Editing an antibody Fv against a TonB C-terminal domain

The target is a TonB C-terminal domain-containing protein from Candidatus Desantisbacteria.

Target sequence: MGEAGGKGMTEQAEEEIIADVSDLDSPIRVIKYIGVECPFLSYKGMKGLILLKILIDGDGNPVRIEIIRNDLEQFPSFSENAIKAVRKWQFSKPMINNSPVCVWYILPIRFKG

Starting heavy and light chains, each numbered sequentially: VH: EVQLVQSGAEVKKPGSSVKVSCKASGGTLNNYGASWVRQAPGQGLEWMGGIISVLGTTNYAQKFQGRVTITADESTSTAYMELSSLRSEDTAVYYCARGAEGLSSAFSGLESWGQGTLVTVSS VL: NFMLTQPHSVSESPGKTVTISCTRSSGNIGGNNIYWYQQRPGSAPTTVIYRKNKRPSGVPDRFSGSIDSSSNSASLTISGLKTEDEADYYCQSRDKSLKSMVFGGGTKLTVL

Every structure and outcome here is a computed prediction, with no laboratory measurement behind it.

Variant 1. The edits are heavy L55W and S104W with light G31Y and N33R. In the starting parent, heavy Leu55 rests on target Leu51 and Ile106, while heavy Ser104 touches target Val21 and Tyr105 and hydrogen-bonds to the Ile106 backbone. Light Gly31 grazes target Asp23, and light Asn33 bonds to the target Ser22 backbone. When these edits are modeled, the complex is greatly destabilized. No reliable arrangement emerges, perhaps because four larger side chains crowd the interface.

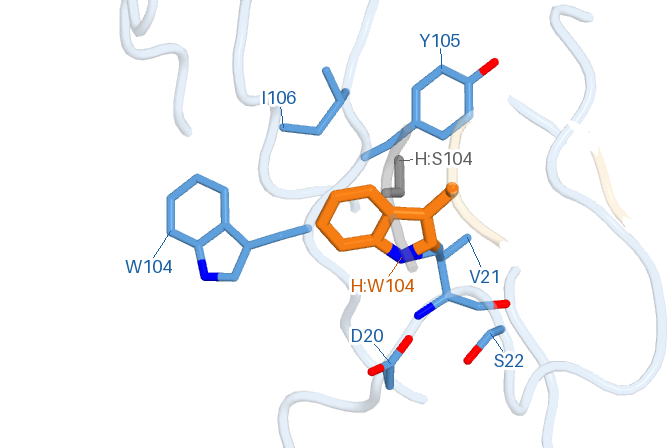
Heavy S104W near target Asp20 to Ser22 and Trp104 to Ile106, with the old side chain gray, the new orange and the target blue. Throughout, dashed lines are the polar contacts of just the one model drawn; only those that persist from model to model count as bonds in the text.

Variant 2. Consider heavy L103V and S104Y with light R51V. Heavy Leu103, beside Ser104, covers target Ile106 and Pro108. Light Arg51 bonds to the backbone of target Val21 and Leu24 and lies against Pro27. Relative to the parent, predicted affinity is lowered. Both new heavy residues pack only against target Ile106, and light Val51 scarcely reaches the target. Lost backbone hydrogen bonds probably contribute.

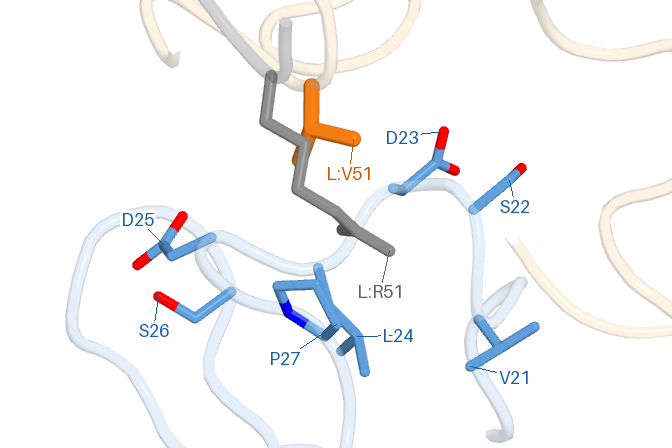
Light R51V beside target Val21 to Pro27.

Variant 3. Heavy V54F, L103Y and S104V with light R51K alter the same three sites plus heavy Val54, which touches target Leu49, Leu51 and Arg69. If tested, this variant should come out level with the parent. The binder shifts: both new rings meet target Leu51 and Ile106, and light Lys51 meets target Ser22. New packing may offset the lost polar bonds. The parent stays.

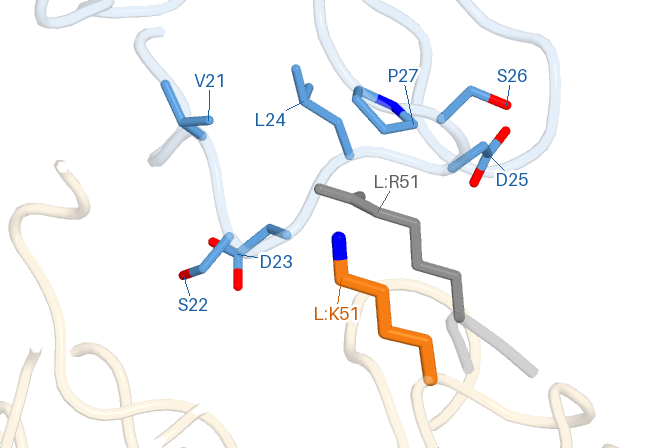
Light R51K beside target Val21 to Pro27.

Variant 4. Heavy L55Y and S104M and light N33R revisit contacts described in variant 1, while light K54L replaces a lysine skimming target Asp25 and Ser26. When modeled, the complex is destabilized. Heavy Tyr55 reaches target Ile68, heavy Met104 packs broadly around target Tyr105, and light Arg33 pairs with target Asp23. The added bulk may disturb the neighboring fit, since heavy Ser105 loses its bonds to target Asp20 and Ser22.

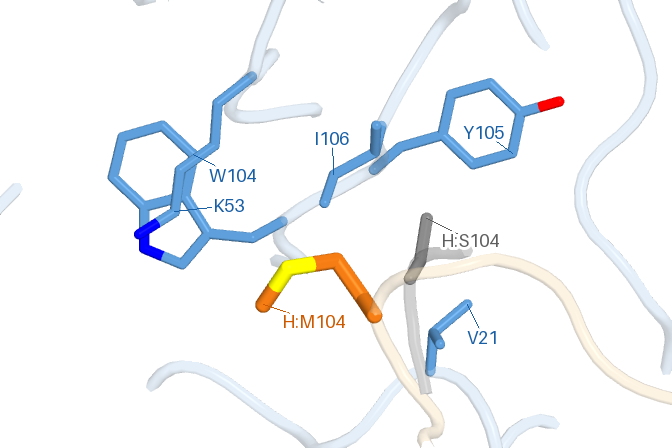
Heavy S104M among target Val21, Lys53 and Trp104 to Ile106.

Variant 5. Consider heavy S108R with light G31N, N33D and R94A. Heavy Ser108 and light Gly31 and Asn33 border target Ser22 or Asp23, while light Arg94 forms a salt bridge with target Asp20 and bonds to Ser22. Predicted affinity is sharply lowered. The binder cannot be placed with confidence. Removing a positive charge and adding a negative one plausibly suits this acidic loop poorly.

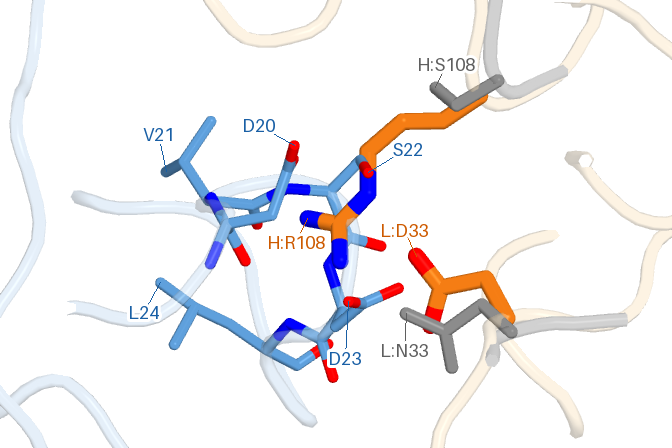
Heavy S108R and light N33D laid onto the parent's pose, near target Asp20 to Leu24.

Variant 6. Heavy S105I with light R51P and R94N replaces three residues that hydrogen-bond along target Asp20 to Leu24. If tested, this variant should fall far behind the parent. No dependable complex is found. Isoleucine and proline side chains cannot donate hydrogen bonds and both arginines are gone, so the loop probably lacks partners.

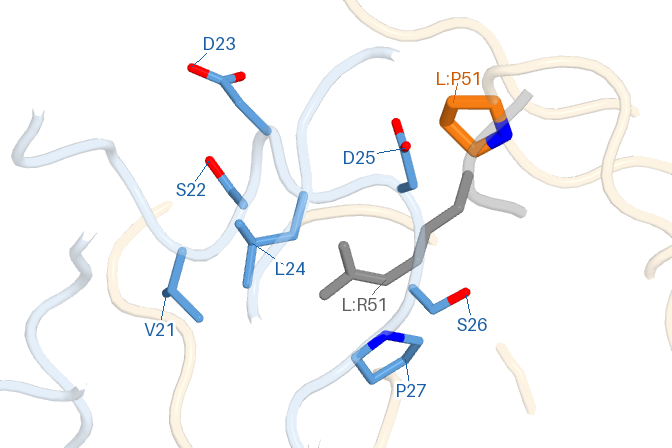
Light R51P beside target Val21 to Pro27.

Variant 7. Heavy A106S changes a residue with no lasting contact, and light G31S and N32H change two that brush target Asp23. When these edits are modeled, the complex is stabilized, and all three are carried forward. Light His32 hydrogen-bonds to target Asp23, and the light Gly30 backbone to target Asn97. These gains may outweigh the bonds that heavy Ser105 and light Arg51 give up.

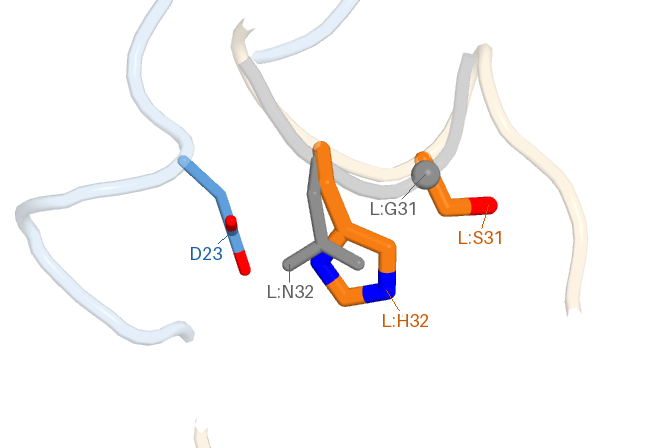
Light N32H and G31S beside target Asp23.

Variant 8. Consider heavy N31D, E101D, S104A and S108A. Heavy Asn31 now only grazes target Leu49 and Pro108, heavy Glu101 has no steady partner, heavy Ser104 keeps its original contacts, and heavy Ser108 skims target Ser22. Predicted affinity is raised, and this variant becomes the parent. Heavy Asp31 forms a salt bridge with target Arg110, a plausible contribution that is not tested alone. Heavy Ala104 still touches target Val21, so the serine's hydrogen bond appears dispensable.

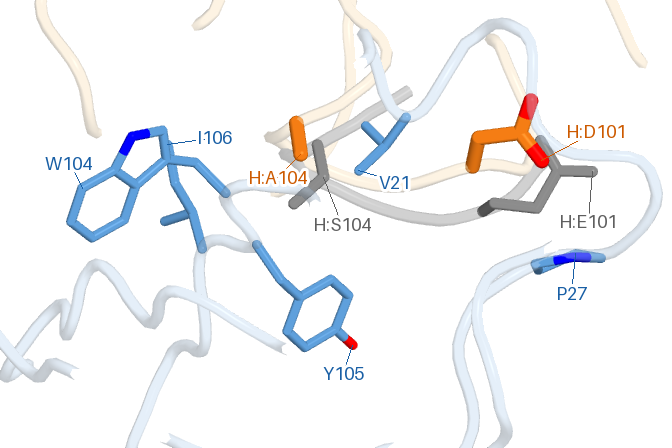
Heavy S104A and E101D with target Val21, Pro27 and Trp104 to Ile106.

Variant 9. The edits are heavy L55D with light R94K and K96D. Heavy Leu55 covers target Leu51 and Ile106, and both light residues contact target Asp20. If tested, the variant should trail the parent. Light Lys94 pairs with target Asp20 and Asp23, but neither new aspartate finds a partner. Carboxylates likely suit neither the hydrophobic patch nor the acidic loop.

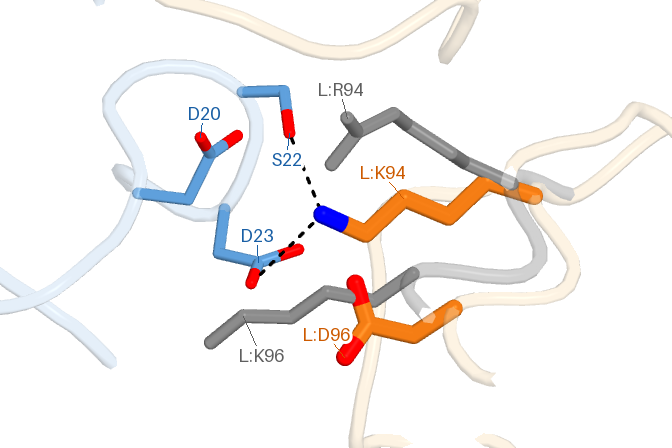
Light R94K and K96D near target Asp20, Ser22 and Asp23.

Variant 10. Heavy L55Y, D101E and L103Y accompany light K54L. Both heavy leucines cover target Leu51 and Ile106, heavy Asp101 brushes target Pro27, and light Lys54 now bonds to the target Asp25 backbone. When modeled, the complex is destabilized. The tyrosines keep the packing, and heavy Tyr103 bonds to target Arg110. The cost may lie in the lost lysine bond and in heavy Val54 leaving target Leu49.

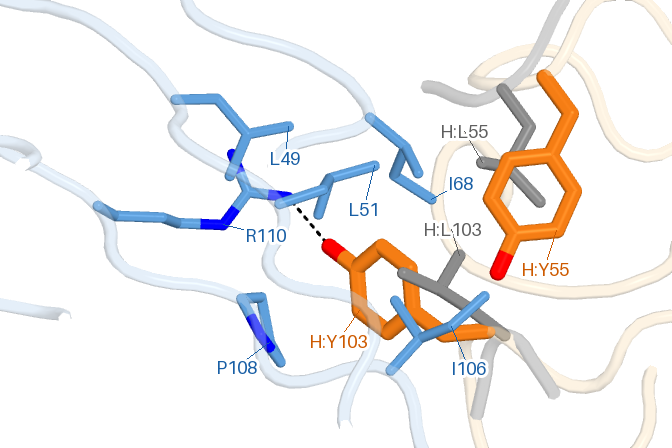
Heavy L103Y and L55Y over target Leu49, Leu51, Ile68, Ile106, Pro108 and Arg110.

Variant 11. Consider heavy L103Y and S105I with light G30E and K54S. Heavy Leu103 sits on the hydrophobic patch, heavy Ser105 against target Val21 and Ser22, light Gly30 near target Asn97, and light Lys54 against target Asp25 and Ser26. Predicted affinity is lowered. Heavy Tyr103 again reaches target Arg110, but light Ser54 loses contact and light His32 releases target Asp23. A loosened polar network may be responsible.

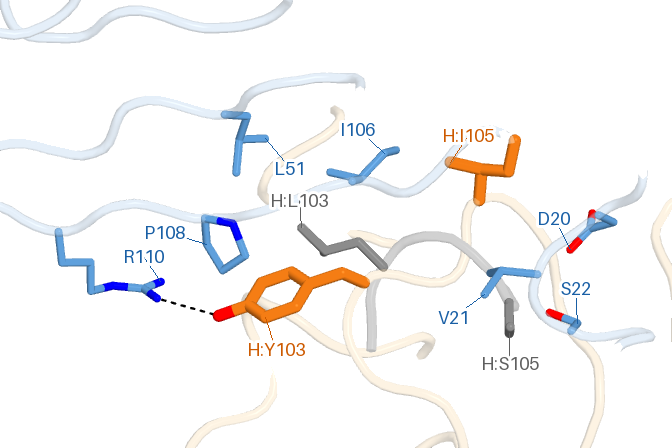
Heavy L103Y and S105I with target Asp20 to Ser22, Ile106, Pro108 and Arg110.

Variant 12. Heavy A104S and S105T change residues lying against target Val21, and heavy E111D changes one without steady contact. If tested, the variant should come out level with the parent, which is retained. Heavy Ser104 and Ser106 bond to target Asp20 as light Arg94 loses its salt bridge there, suggesting an even exchange.

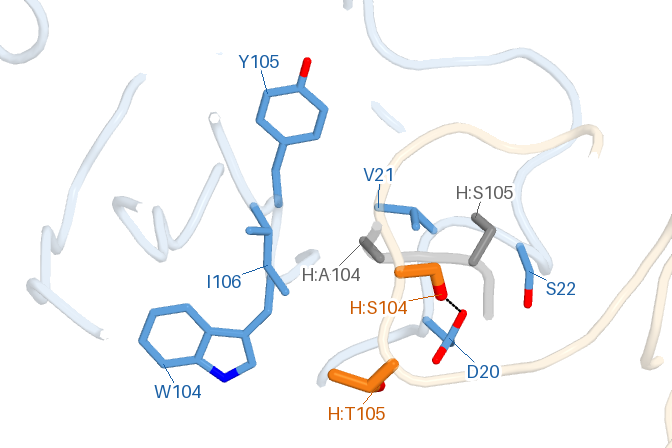
Heavy A104S and S105T near target Asp20 to Ser22 and Trp104 to Ile106.

Variant 13. Heavy S105T with light H32T and K96R alters contacts to target Ser22, Asp23 and Asp20, respectively. When modeled, the complex is about as stable as before, and the parent stays. Light Thr32 loses the bond to target Asp23, but light Arg94 and Arg96 both pair with that carboxylate, which may compensate.

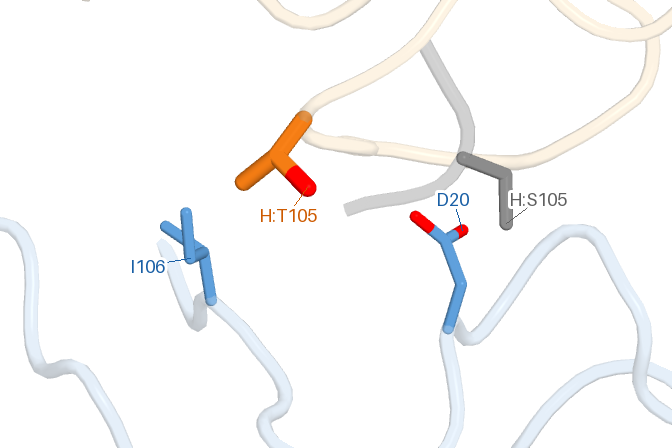
Heavy S105T near target Asp20 and Ile106, with the parent laid onto the variant's pose.

Variant 14. Consider heavy D31Q and D101L with light R51V and K96M. The old residues meet target Arg110, Pro27 (faintly), the Leu24 to Pro27 loop and Asp20, respectively. Predicted affinity is greatly lowered. Heavy Leu101 gains target Ser22, but heavy Gln31 makes no salt bridge, light Val51 hardly touches the loop, and light Met96 has no partner. Releasing separate anchors together probably explains the large drop.

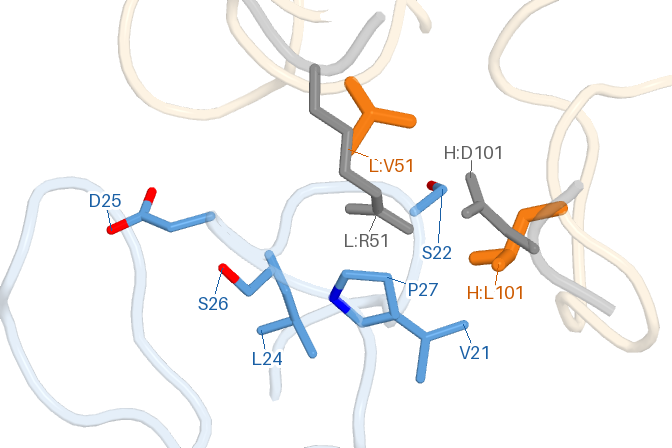
Light R51V and heavy D101L near target Val21, Ser22 and Leu24 to Pro27.

Variant 15. Heavy A104L with light G30P and R51F changes the residues at target Val21, near Asn97 and along Leu24 to Pro27, respectively. If tested, the variant should finish behind the parent. Light Phe51 lies against the loop but cannot hydrogen-bond to it, light Pro30 makes no lasting contact, and heavy Leu104 only grazes the target. Nonpolar bulk seems a poor substitute here.

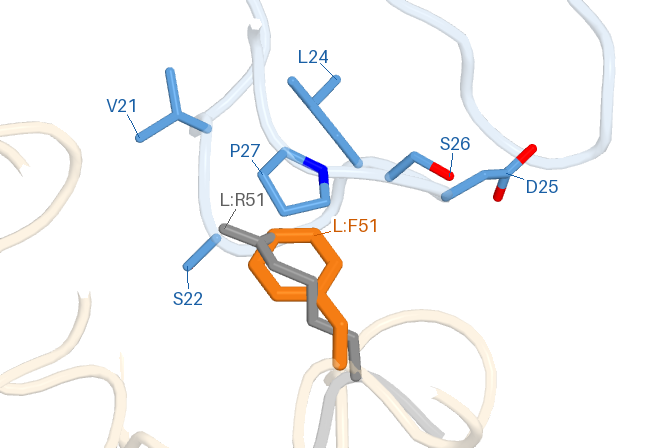
Light R51F beside target Val21, Ser22 and Leu24 to Pro27.

Variant 16. Heavy D31F, L103W and S105D replace partners of target Arg110, the hydrophobic patch and Ser22, respectively. When these edits are modeled, the complex is destabilized. Both rings reach target Pro108, but the salt bridge disappears and heavy Val54 and Leu55 lose packing. Heavy Asp105 also sits close to target Asp20, where repulsion likely adds to the cost.

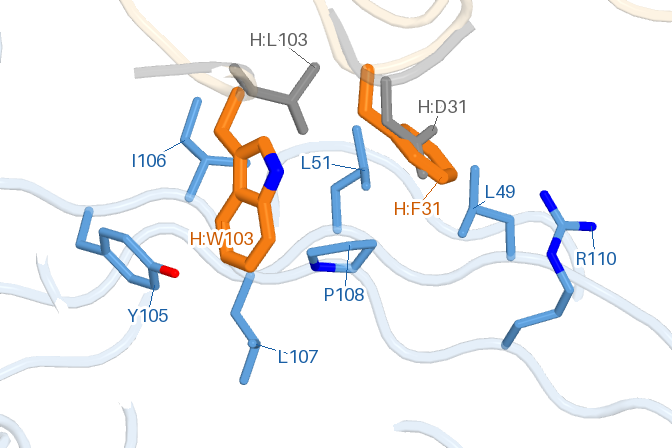
Heavy L103W and D31F over target Leu49, Leu51, Tyr105 to Pro108 and Arg110.

Variant 17. Consider heavy S53I, T57L and S105T. Heavy Ser53 and Thr57 have no steady contact, while heavy Ser105 touches target Val21 and Ser22. Predicted affinity is raised, and the edits are kept. Heavy Ser106 bonds to target Asp20 and Ser22, and heavy Asp101 settles against target Ser22. Heavy Thr105 only skims the target and also occurs in two level variants. Heavy Ile53 and Leu57 stay off the target. They may steady their own loop, but the contacts do not explain the gain.

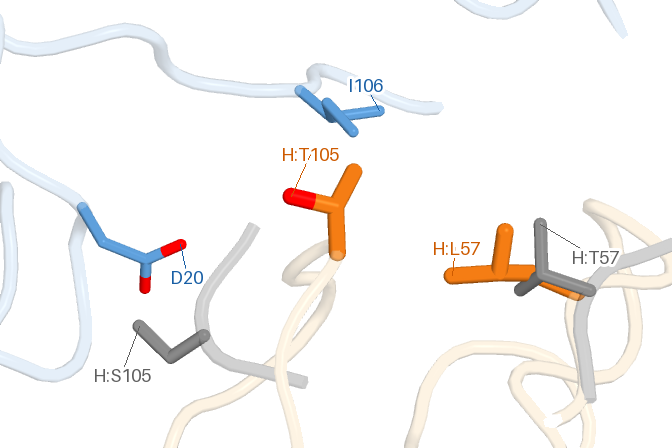
Heavy S105T and T57L with target Asp20 and Ile106, the parent laid onto the variant's pose.

The best design is variant 17, which also carries the edits of variants 7 and 8 and is predicted to bind far better than the start.

Its sequences: VH: EVQLVQSGAEVKKPGSSVKVSCKASGGTLNDYGASWVRQAPGQGLEWMGGIIIVLGLTNYAQKFQGRVTITADESTSTAYMELSSLRSEDTAVYYCARGADGLATSFAGLESWGQGTLVTVSS VL: NFMLTQPHSVSESPGKTVTISCTRSSGNIGSHNIYWYQQRPGSAPTTVIYRKNKRPSGVPDRFSGSIDSSSNSASLTISGLKTEDEADYYCQSRDKSLKSMVFGGGTKLTVL

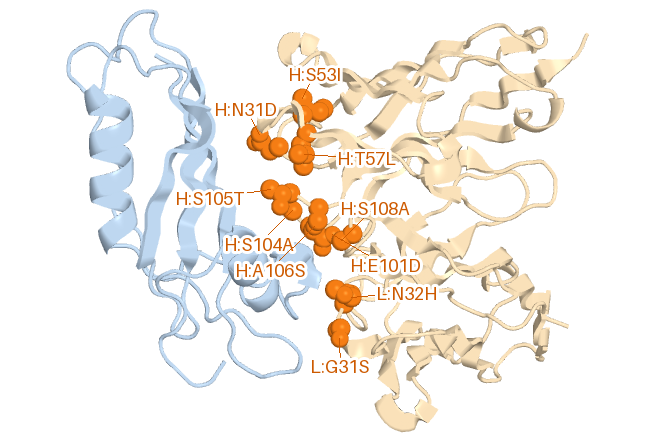
The whole final complex, with the target pale blue, the binder pale orange and side chains that differ from the start as orange spheres.

The predictions favor a binder that meets two kinds of surface. On the target's strands, aliphatic side chains at heavy 54, 55 and 103 cover target Leu49, Leu51, Ile106 and Pro108. Acids flank this patch, with heavy Asp31 pairing with target Arg110 and heavy Glu74 with target Arg69.

Along the acidic stretch from target Asp20 to Pro27, they favor hydrogen-bond donors and positive charge. Light Arg51 and Asn33 hold the target backbone, light His32 and Arg94 engage target Asp23, and heavy Ser106 bonds to target Asp20 and Ser22. Light Lys54 rests on target Ser26, while light Lys52 and the Gly30 backbone secure target Asn97. Heavy 104 does best small, and heavy 105 as serine or threonine.

The predictions disfavor bulk at heavy 104, aromatic or acidic residues at heavy 55, nonpolar residues at light 51, loss of the heavy 31 salt bridge, and new acids facing target Asp20 to Asp23. Because every variant combines several edits, each preference is an inference from the overall pattern.